# Reshaping a nanobody against a UPF0235 protein

The surface this nanobody covered was mostly one face of a helix near the target's C-terminus, flanked by a short helix-and-loop segment and the start of the chain. The target was the UPF0235 protein IPK66_06805, from Rhodospirillales.

Target sequence: MPFTLAADGVRVYLRVTPRARRAGIDGLKDDPDGVRFKVAVTAAAEDGKANAAVLALLAREWHLAKSDLAIIAGAGSRNKTIRIAGEGPDVLAALIHWSTARGLLGGLQDKRDG

Starting nanobody: QVQLVESGGGLVQPGGSLRLSCAASGFTFSKYLMSWVRQAPGEGFEWVSSIFSSGRTADGDSAKGRFTTSRDDAKNTLYLQMSNLQPEDTGVYYCATRLEDGGLGGTHSWGQGTQVTVSS

Predicted complex (target, then binder):
């Protein structure tokens, strides 16, 4: 799954596409070193603009304050790591349920909706 | 008033089977997505599986091919049938639900867990 429990909350792994036609969380990307949420933003590729757009998108989608989110790795990369602050187990359960409800969790199980 | 109570854990040999139950009360069980999550000793939580109100499932990597998640809405009970258990499956198994949808907000409820120990 594209997120893990950590001592400081929950870490979420993203693959970001800048300059997209629409912003959104569009599925999973299965990389050799792990699974990532596919995230699209309309903002330009420059680190500051795309990064701000990613945090704004996630804050909106997850109904979180922007201060609860931080990019902790990959600020200059399309592969980014986000930290969600809070009670780690509660945030983890919320992400599992949010992701499952949207057909995102597990990636490959989404094909069962037929 | 929401309660989730896991049961059915125990000690089993490698290759063995267990059936876990989660008895739910204090909410309309049939309306909500339910999940199984586990925690091995000294490790973080791992998502095992989820089951929709429709009965469709989403399985984590550890559950694929070995575990079957089901629900009985008439009994307000969630089940996890585990087979071919290995020492790596040792841990505390929790059922969880979330009473709101949308973002990551809402009421989260966890059971107290049931211990599964796979050892010879």
């Amino acid at each position: 799954m594209p997120f893990t429990l950590a001592a400081d909350g929950v870490r979420v792994y993203l693959r970001v596409t800048p300059r997209a036609r629409r912003a959104g969380i569009d599925g999973l990307k299965d990389d050799p070193d792990g699974v990532r949420f596919k995230v699209a933003v309309t903002a330009a590729a420059e680190d500051g603009k795309a990064n701000a757009a990613v945090l704004a998108l996630l804050a909106r989608e997850w109904h979180l304050a922007k201060s609860d989110l931080a990019i902790i790795a990959g600020a200059g990369s399309r592969n980014k790591t986000i930290r969600i602050a809070g009670e780690g187990p509660d945030v983890l359960a919320a992400l599992i349920h949010w992701s499952t409800a949207r057909g995102l969790l597990g990636g490959l199980q989404d094909k069962r909706d037929g | 008033q929401v309660q989730l109570v896991e049961s059915g854990g125990g000690l089993v040999q490698p290759g063995g089977s267990l059936r876990l139950s989660c008895a739910a009360s204090g909410f309309t069980f049939s309306k909500y997505l339910m999940s199984w999550v586990r925690q091995a000793p000294g490790e973080g939580f791992e998502w095992v599986s989820s089951i929709f109100s429709s009965g469709r499932t989403a399985d984590g990597d550890s559950a694929k091919g070995r575990f079957t998640t089901s629900r009985d809405d008439a009994k307000n009970t969630l089940y996890l049938q585990m087979s071919n258990l290995q020492p790596e499956d040792t841990g505390v198994y929790y059922c969880a639900t979330r009473l709101e949808d949308g973002g990551l907000g809402g009421t989260h409820s966890w059971g107290q867990g049931t211990q599964v120990t796979v050892s010879s």

Residues are numbered sequentially along each chain, without an antibody numbering scheme. Nothing was measured: the structures were predicted, and each change's effect was inferred from how a model rated the interface. Each design was compared with the best one so far, called the template, and every change was made in the binder.

## L104->E

Binder L104, in CDR3, lay against target W62, L64, A94, L95 and W98, with a backbone hydrogen bond to W62. With glutamate there, computed binding went down. The model could not place the binder reliably, probably because a charge is costly to bury among such nonpolar neighbors.

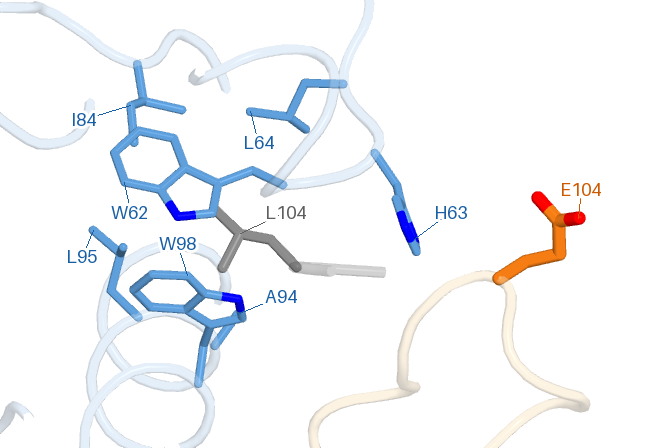
L104->E laid onto the template's pose near target W62, L95 and W98, with the old side chain gray, the new one orange and target residues blue. Dashes in these pictures mark polar contacts in a single prediction; the text counts only contacts that most of the models share.

## F52->R

In CDR2, binder F52 rested on target T100. Arginine left predicted binding about the same. It hydrogen-bonded to the backbone of target T100 and A101 and leaned on A101, perhaps an even trade for the ring. The template stayed.

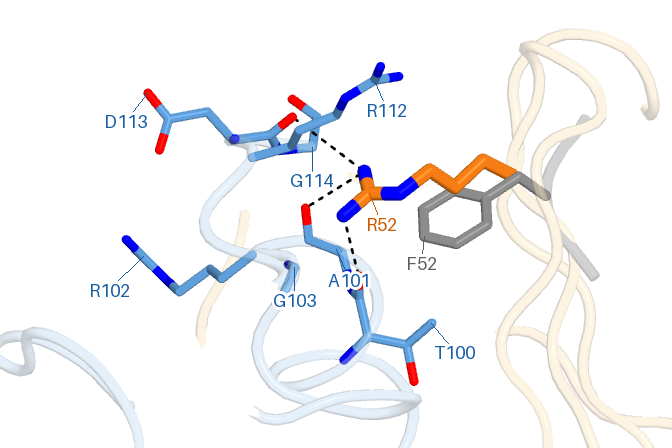
F52->R beside target T100, A101 and R102.

## L33->Y

Binder L33, in CDR1, touched target H97 and T100. Tyrosine was predicted to diminish binding. No dependable pose emerged, and the ring may have been too large for a spot so close to the helix.

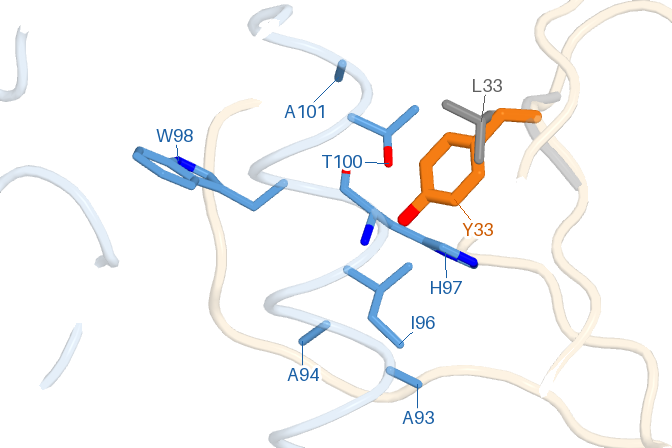
L33->Y laid onto the template's pose near target H97, T100 and A101.

## L33->I

The same leucine, against target H97 and T100, became isoleucine. Computed binding went up, making this the template. I33 met target H97 and A101, while binder S35 settled against H97. Isoleucine is leucine's size but branches nearer the backbone, a shape that apparently suited this design.

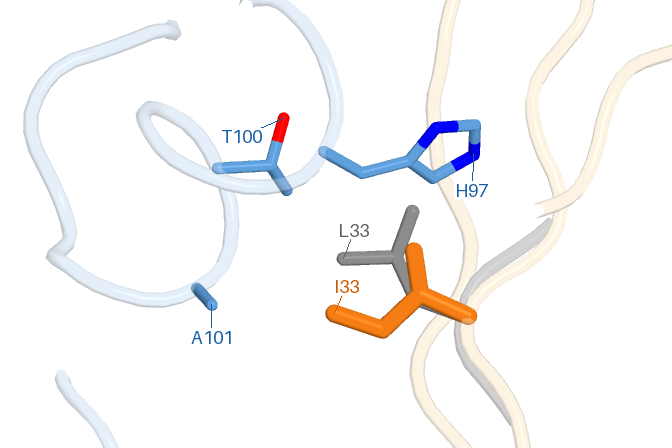
L33->I with target H97, T100 and A101.

## S50->I/F52->L

In CDR2, binder S50 touched and hydrogen-bonded to target T100, and F52 covered T100 and A101. With both replaced by aliphatic residues, the nanobody was less likely to bind, by the model. Its position became uncertain. Isoleucine cannot make serine's hydrogen bond, though either change could have been responsible.

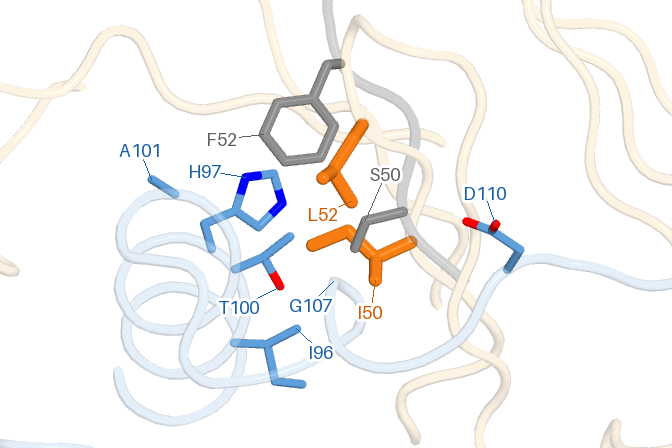
S50->I/F52->L near target H97, T100 and A101.

## R98->F/G102->S

In CDR3, binder R98 lay along target A94 and H97, and the backbone of binder G102 hydrogen-bonded to target W98. Computed binding held roughly steady, so neither change was kept. F98 took over arginine's partners and S102 bonded to target H63. Possibly offsetting this, binder G103 lost its backbone bond to H63 and binder S35 packed less against H97.

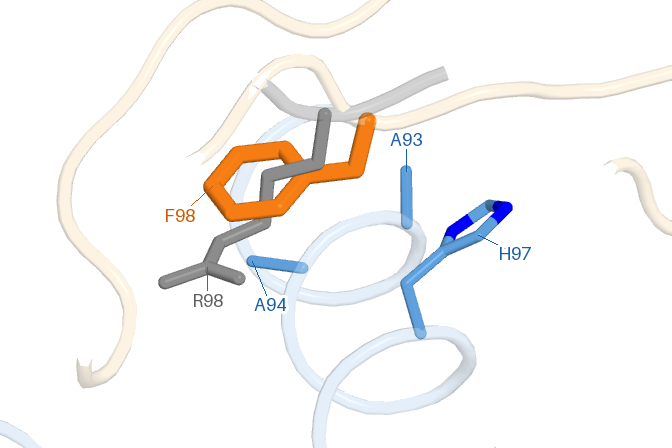
R98->F with target A93, A94 and H97.

## S50->A/L104->E

Binder S50 bonded to target T100, while L104 nestled among target W62, L64, A94, L95 and W98. This design was predicted to bind far more weakly and had no trustworthy pose. The glutamate had already been unfavorable alone, and removing the serine hydroxyl may have added to the cost.

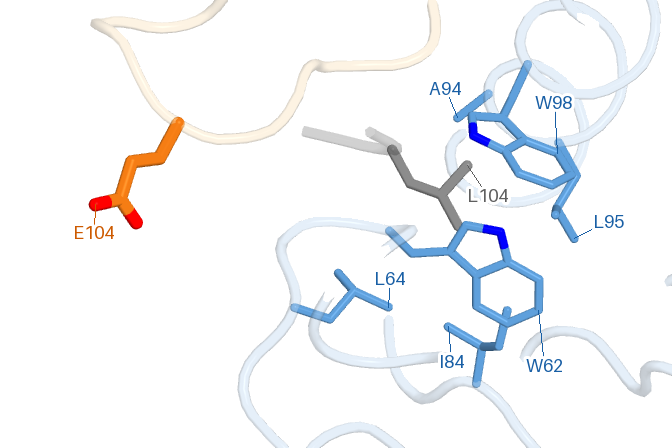
L104->E laid onto the template's pose among target W62, L64, L95 and W98.

## S35->E/S54->G

Binder S35, in CDR1, touched and hydrogen-bonded to target H97, whereas S54 in CDR2 had no lasting partner. Computed binding fell steeply, and the model settled on no clear arrangement. A long, charged side chain crowding H97 seemed the likelier cause, but the glycine was not tested separately.

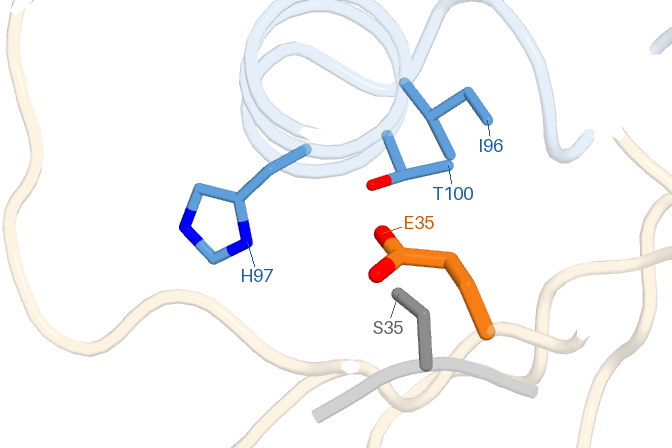
S35->E near target I96, H97 and T100.

## F52->G/H108->G

Binder F52 sat on target T100 and A101, and H108 in CDR3 on target D90. Two glycines made the nanobody much less likely to bind, by the model. The pose was unreliable, plausibly because contacts at both ends of the helix were removed together.

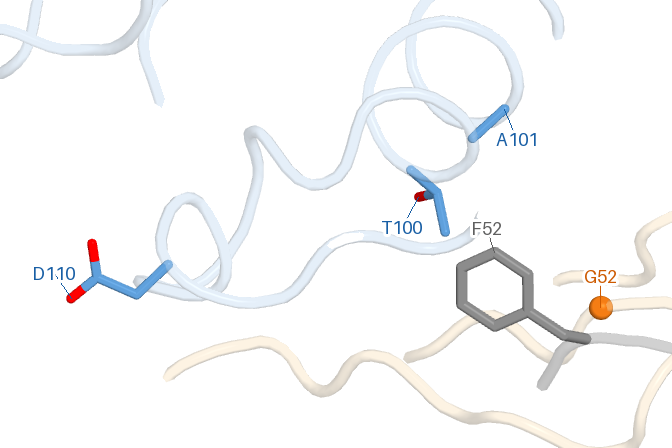
F52->G near target T100 and A101.

## I33->T/G105->V

Binder I33 pressed on target H97 and A101, while binder G105 in CDR3 only brushed target W62. The pair was predicted to diminish binding greatly, and no convincing complex formed. Threonine offers less nonpolar surface than isoleucine, and valine restricts a loop's backbone, so either might have mattered.

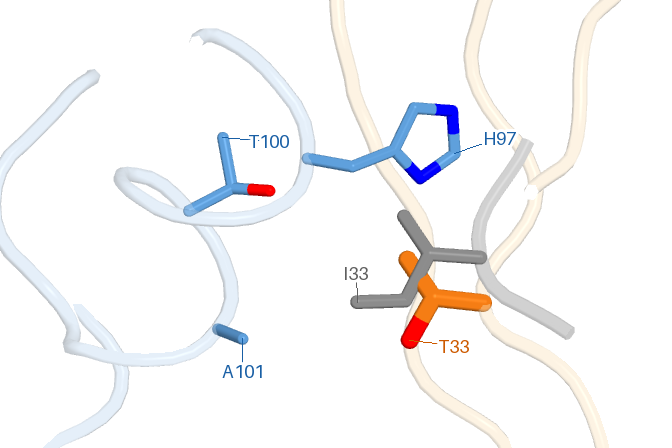
I33->T near target H97, T100 and A101.

## R98->F/H108->T

Binder R98 contacted target A94 and H97, and H108 contacted target D90. This design was predicted to bind more tightly and became the template.

F98 kept arginine's partners, while T108 both touched D90 and hydrogen-bonded to its backbone. Binder E100 also gained a salt bridge to target R102, although S35's packing on H97 and binder G103's bond to H63 were lost. Since F98 had appeared in a neutral pair, the threonine may have mattered, but neither was tried alone.

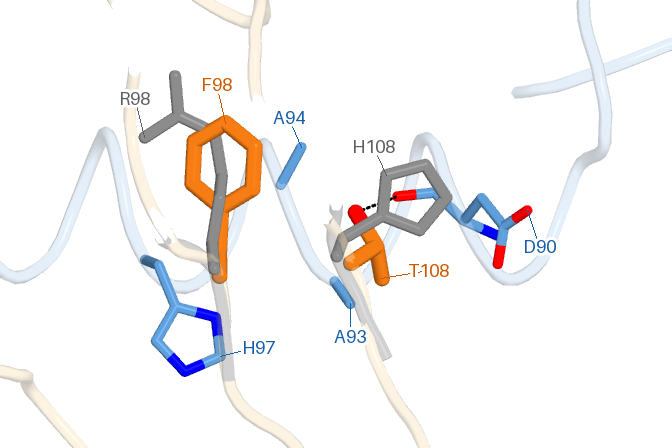
R98->F/H108->T with target D90, A93, A94 and H97.

## G103->Y

Binder G103, in CDR3, only grazed target E61, W62, H63 and W98. Tyrosine sent computed binding sharply down. The ring reached H63 and binder L104 met target L64, but the salt bridge from binder E100 to target R102 disappeared. The loop may have needed glycine's small size or flexibility to hold its shape.

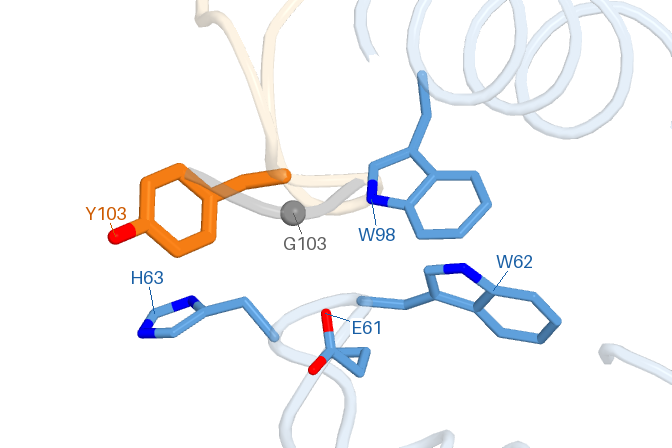
G103->Y beside target E61, W62, H63 and W98.

## F52->R/G102->S

Binder F52 rested on target T100, and binder G102 now made a backbone hydrogen bond to target H63. Together, these changes were predicted to boost binding, and both entered the template.

R52 bonded to the backbone of target T100, where exposed carbonyls near a helix end make natural partners for arginine. S102 both touched and hydrogen-bonded to H63. Each change had appeared in a neutral design, so the gain may have depended on their combination or on the updated template.

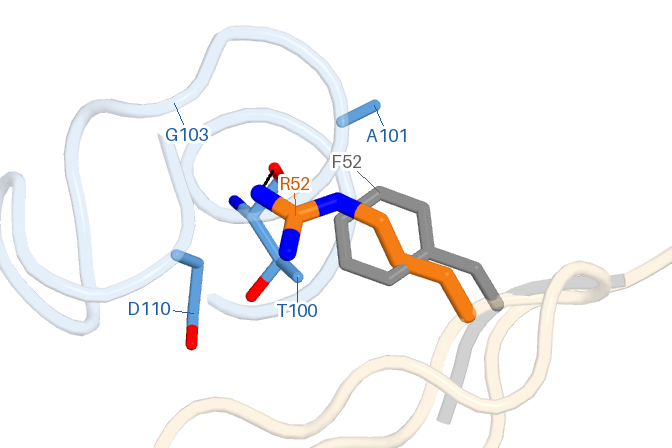
F52->R with target T100 and A101.

## I33->L/S102->G

Binder I33 spanned target H97, T100 and A101, and S102 held target H63. When both reverted to their starting residues, the design was predicted to bind much more weakly. L33 no longer reached A101, G102 merely skimmed target E61, H63 and W98, and binder S50 lost its bond to T100. The loss probably reflected this general loosening, with neither change isolated.

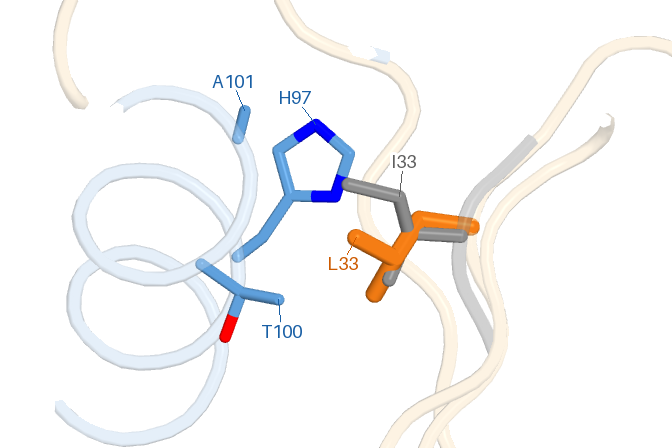
I33->L with target H97, T100 and A101.

## A96->L/T108->R

Binder A96, at the base of CDR3, hydrogen-bonded through its backbone to target H97. T108 bonded to target D90 and touched D90, A93 and A94. Computed binding dropped a long way.

L96 touched A93 instead, and R108 met D90 without forming a salt bridge. Binder S35 lost its bond to H97 and S102 let go of H63, although L104 gained target L64. The larger side chains may have pushed the binder out of its close fit.

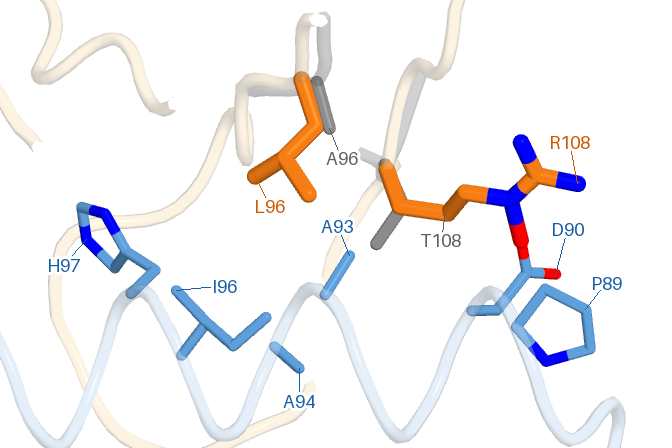
A96->L/T108->R with target D90, A93, A94 and H97.

## R56->N/F98->G

Binder R56, in CDR2, had no consistent target contact, and F98 covered target A94 and H97. By the model, the result was less likely to bind.

N56 also found no partner, and G98 hardly reached H97. Binder A96 and S102 lost their hydrogen bonds and I33 left target T100, while R52 and L104 gained some packing. Removing the ring's support beside H97 was the more plausible cause.

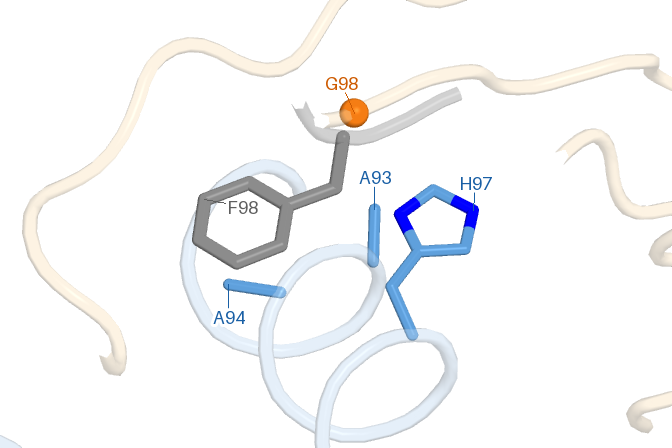
F98->G near target A93, A94 and H97.

## A96->S/G105->R

The backbone of binder A96 bonded to target H97, and binder G105 made only glancing contact with target W62. Computed binding rose, and both changes were carried forward. S96 preserved the backbone bond, while R105 lay against target H63. That added contact could explain the gain, though the changes were not separated.

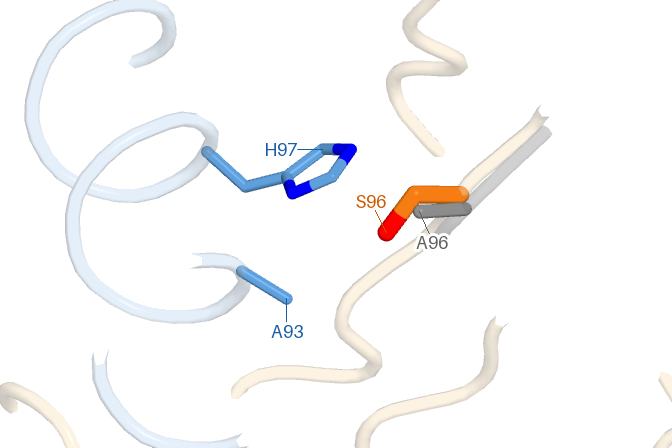
A96->S with target A93 and H97.

## I33->L/S96->A

Binder I33 touched target H97, T100 and A101, and S96 made the backbone bond to H97. Restoring both starting residues left predicted binding essentially unchanged, so the template stood. L33 reached the same partners and A96 kept the bond. This suggested that isoleucine's advantage depended on context, and that S102 and R105 mattered more in their earlier pairs.

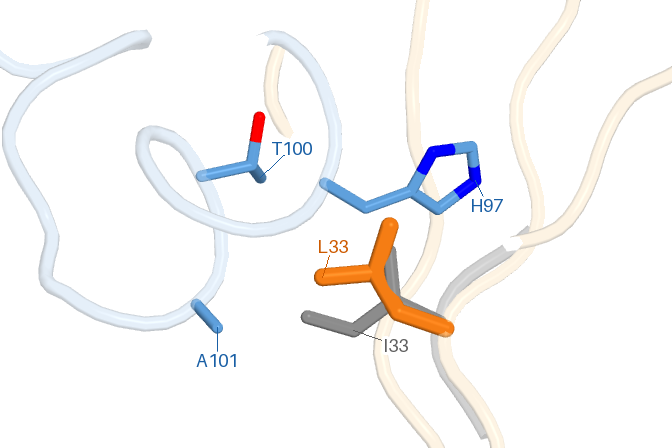
I33->L with target H97, T100 and A101.

## The resulting nanobody

The best design carried L33->I/F52->R/A96->S/R98->F/G102->S/G105->R/H108->T. It was predicted to bind far more tightly than the starting nanobody, and the model was confident in its interface.

Final sequence: QVQLVESGGGLVQPGGSLRLSCAASGFTFSKYIMSWVRQAPGEGFEWVSSIRSSGRTADGDSAKGRFTTSRDDAKNTLYLQMSNLQPEDTGVYYCSTFLEDSGLRGTTSWGQGTQVTVSS

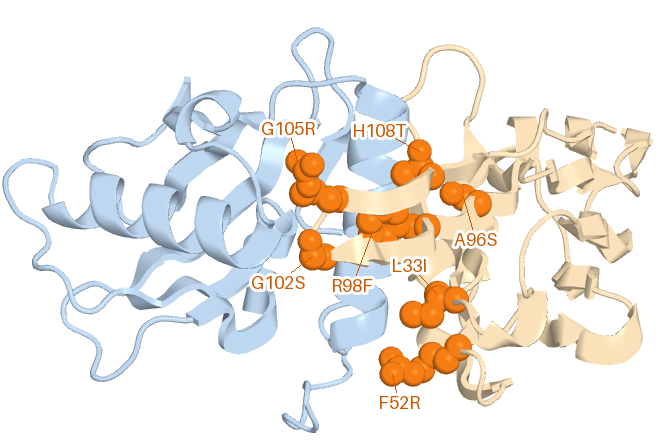
The whole final complex, with the target pale blue, the binder pale orange and side chains that differ from the start as orange spheres.

## What this target wants from a binder

The predictions favored a close fit around target H97, built from isoleucine or leucine at binder 33, serine at 35, a small residue at 96 and a substantial side chain such as phenylalanine at 98. Farther along the helix, binder S50 and R52 hydrogen-bonded to target T100, and binder E100 paired with target R102. At the other end, a compact threonine at binder 108 suited target D90.

The model also favored leucine at binder 104, in the nonpolar patch of target W62, A94, L95 and W98. Around it, the preferred loop kept glycine at 103, with serine at 102 and arginine at 105 against target H63. Binder framework residues F45, W47 and W110, never varied, supplied aromatic contacts with target M1, L5, P89, L92, A93, I96, L105 and G106.

The clearest things to avoid, by the predictions, were glutamate at binder 104 and tyrosine at 33 or 103. Evidence from paired changes also argued against enlarging binder 35, 50, 96 or 108, and against glycine at 52, 98 or 108.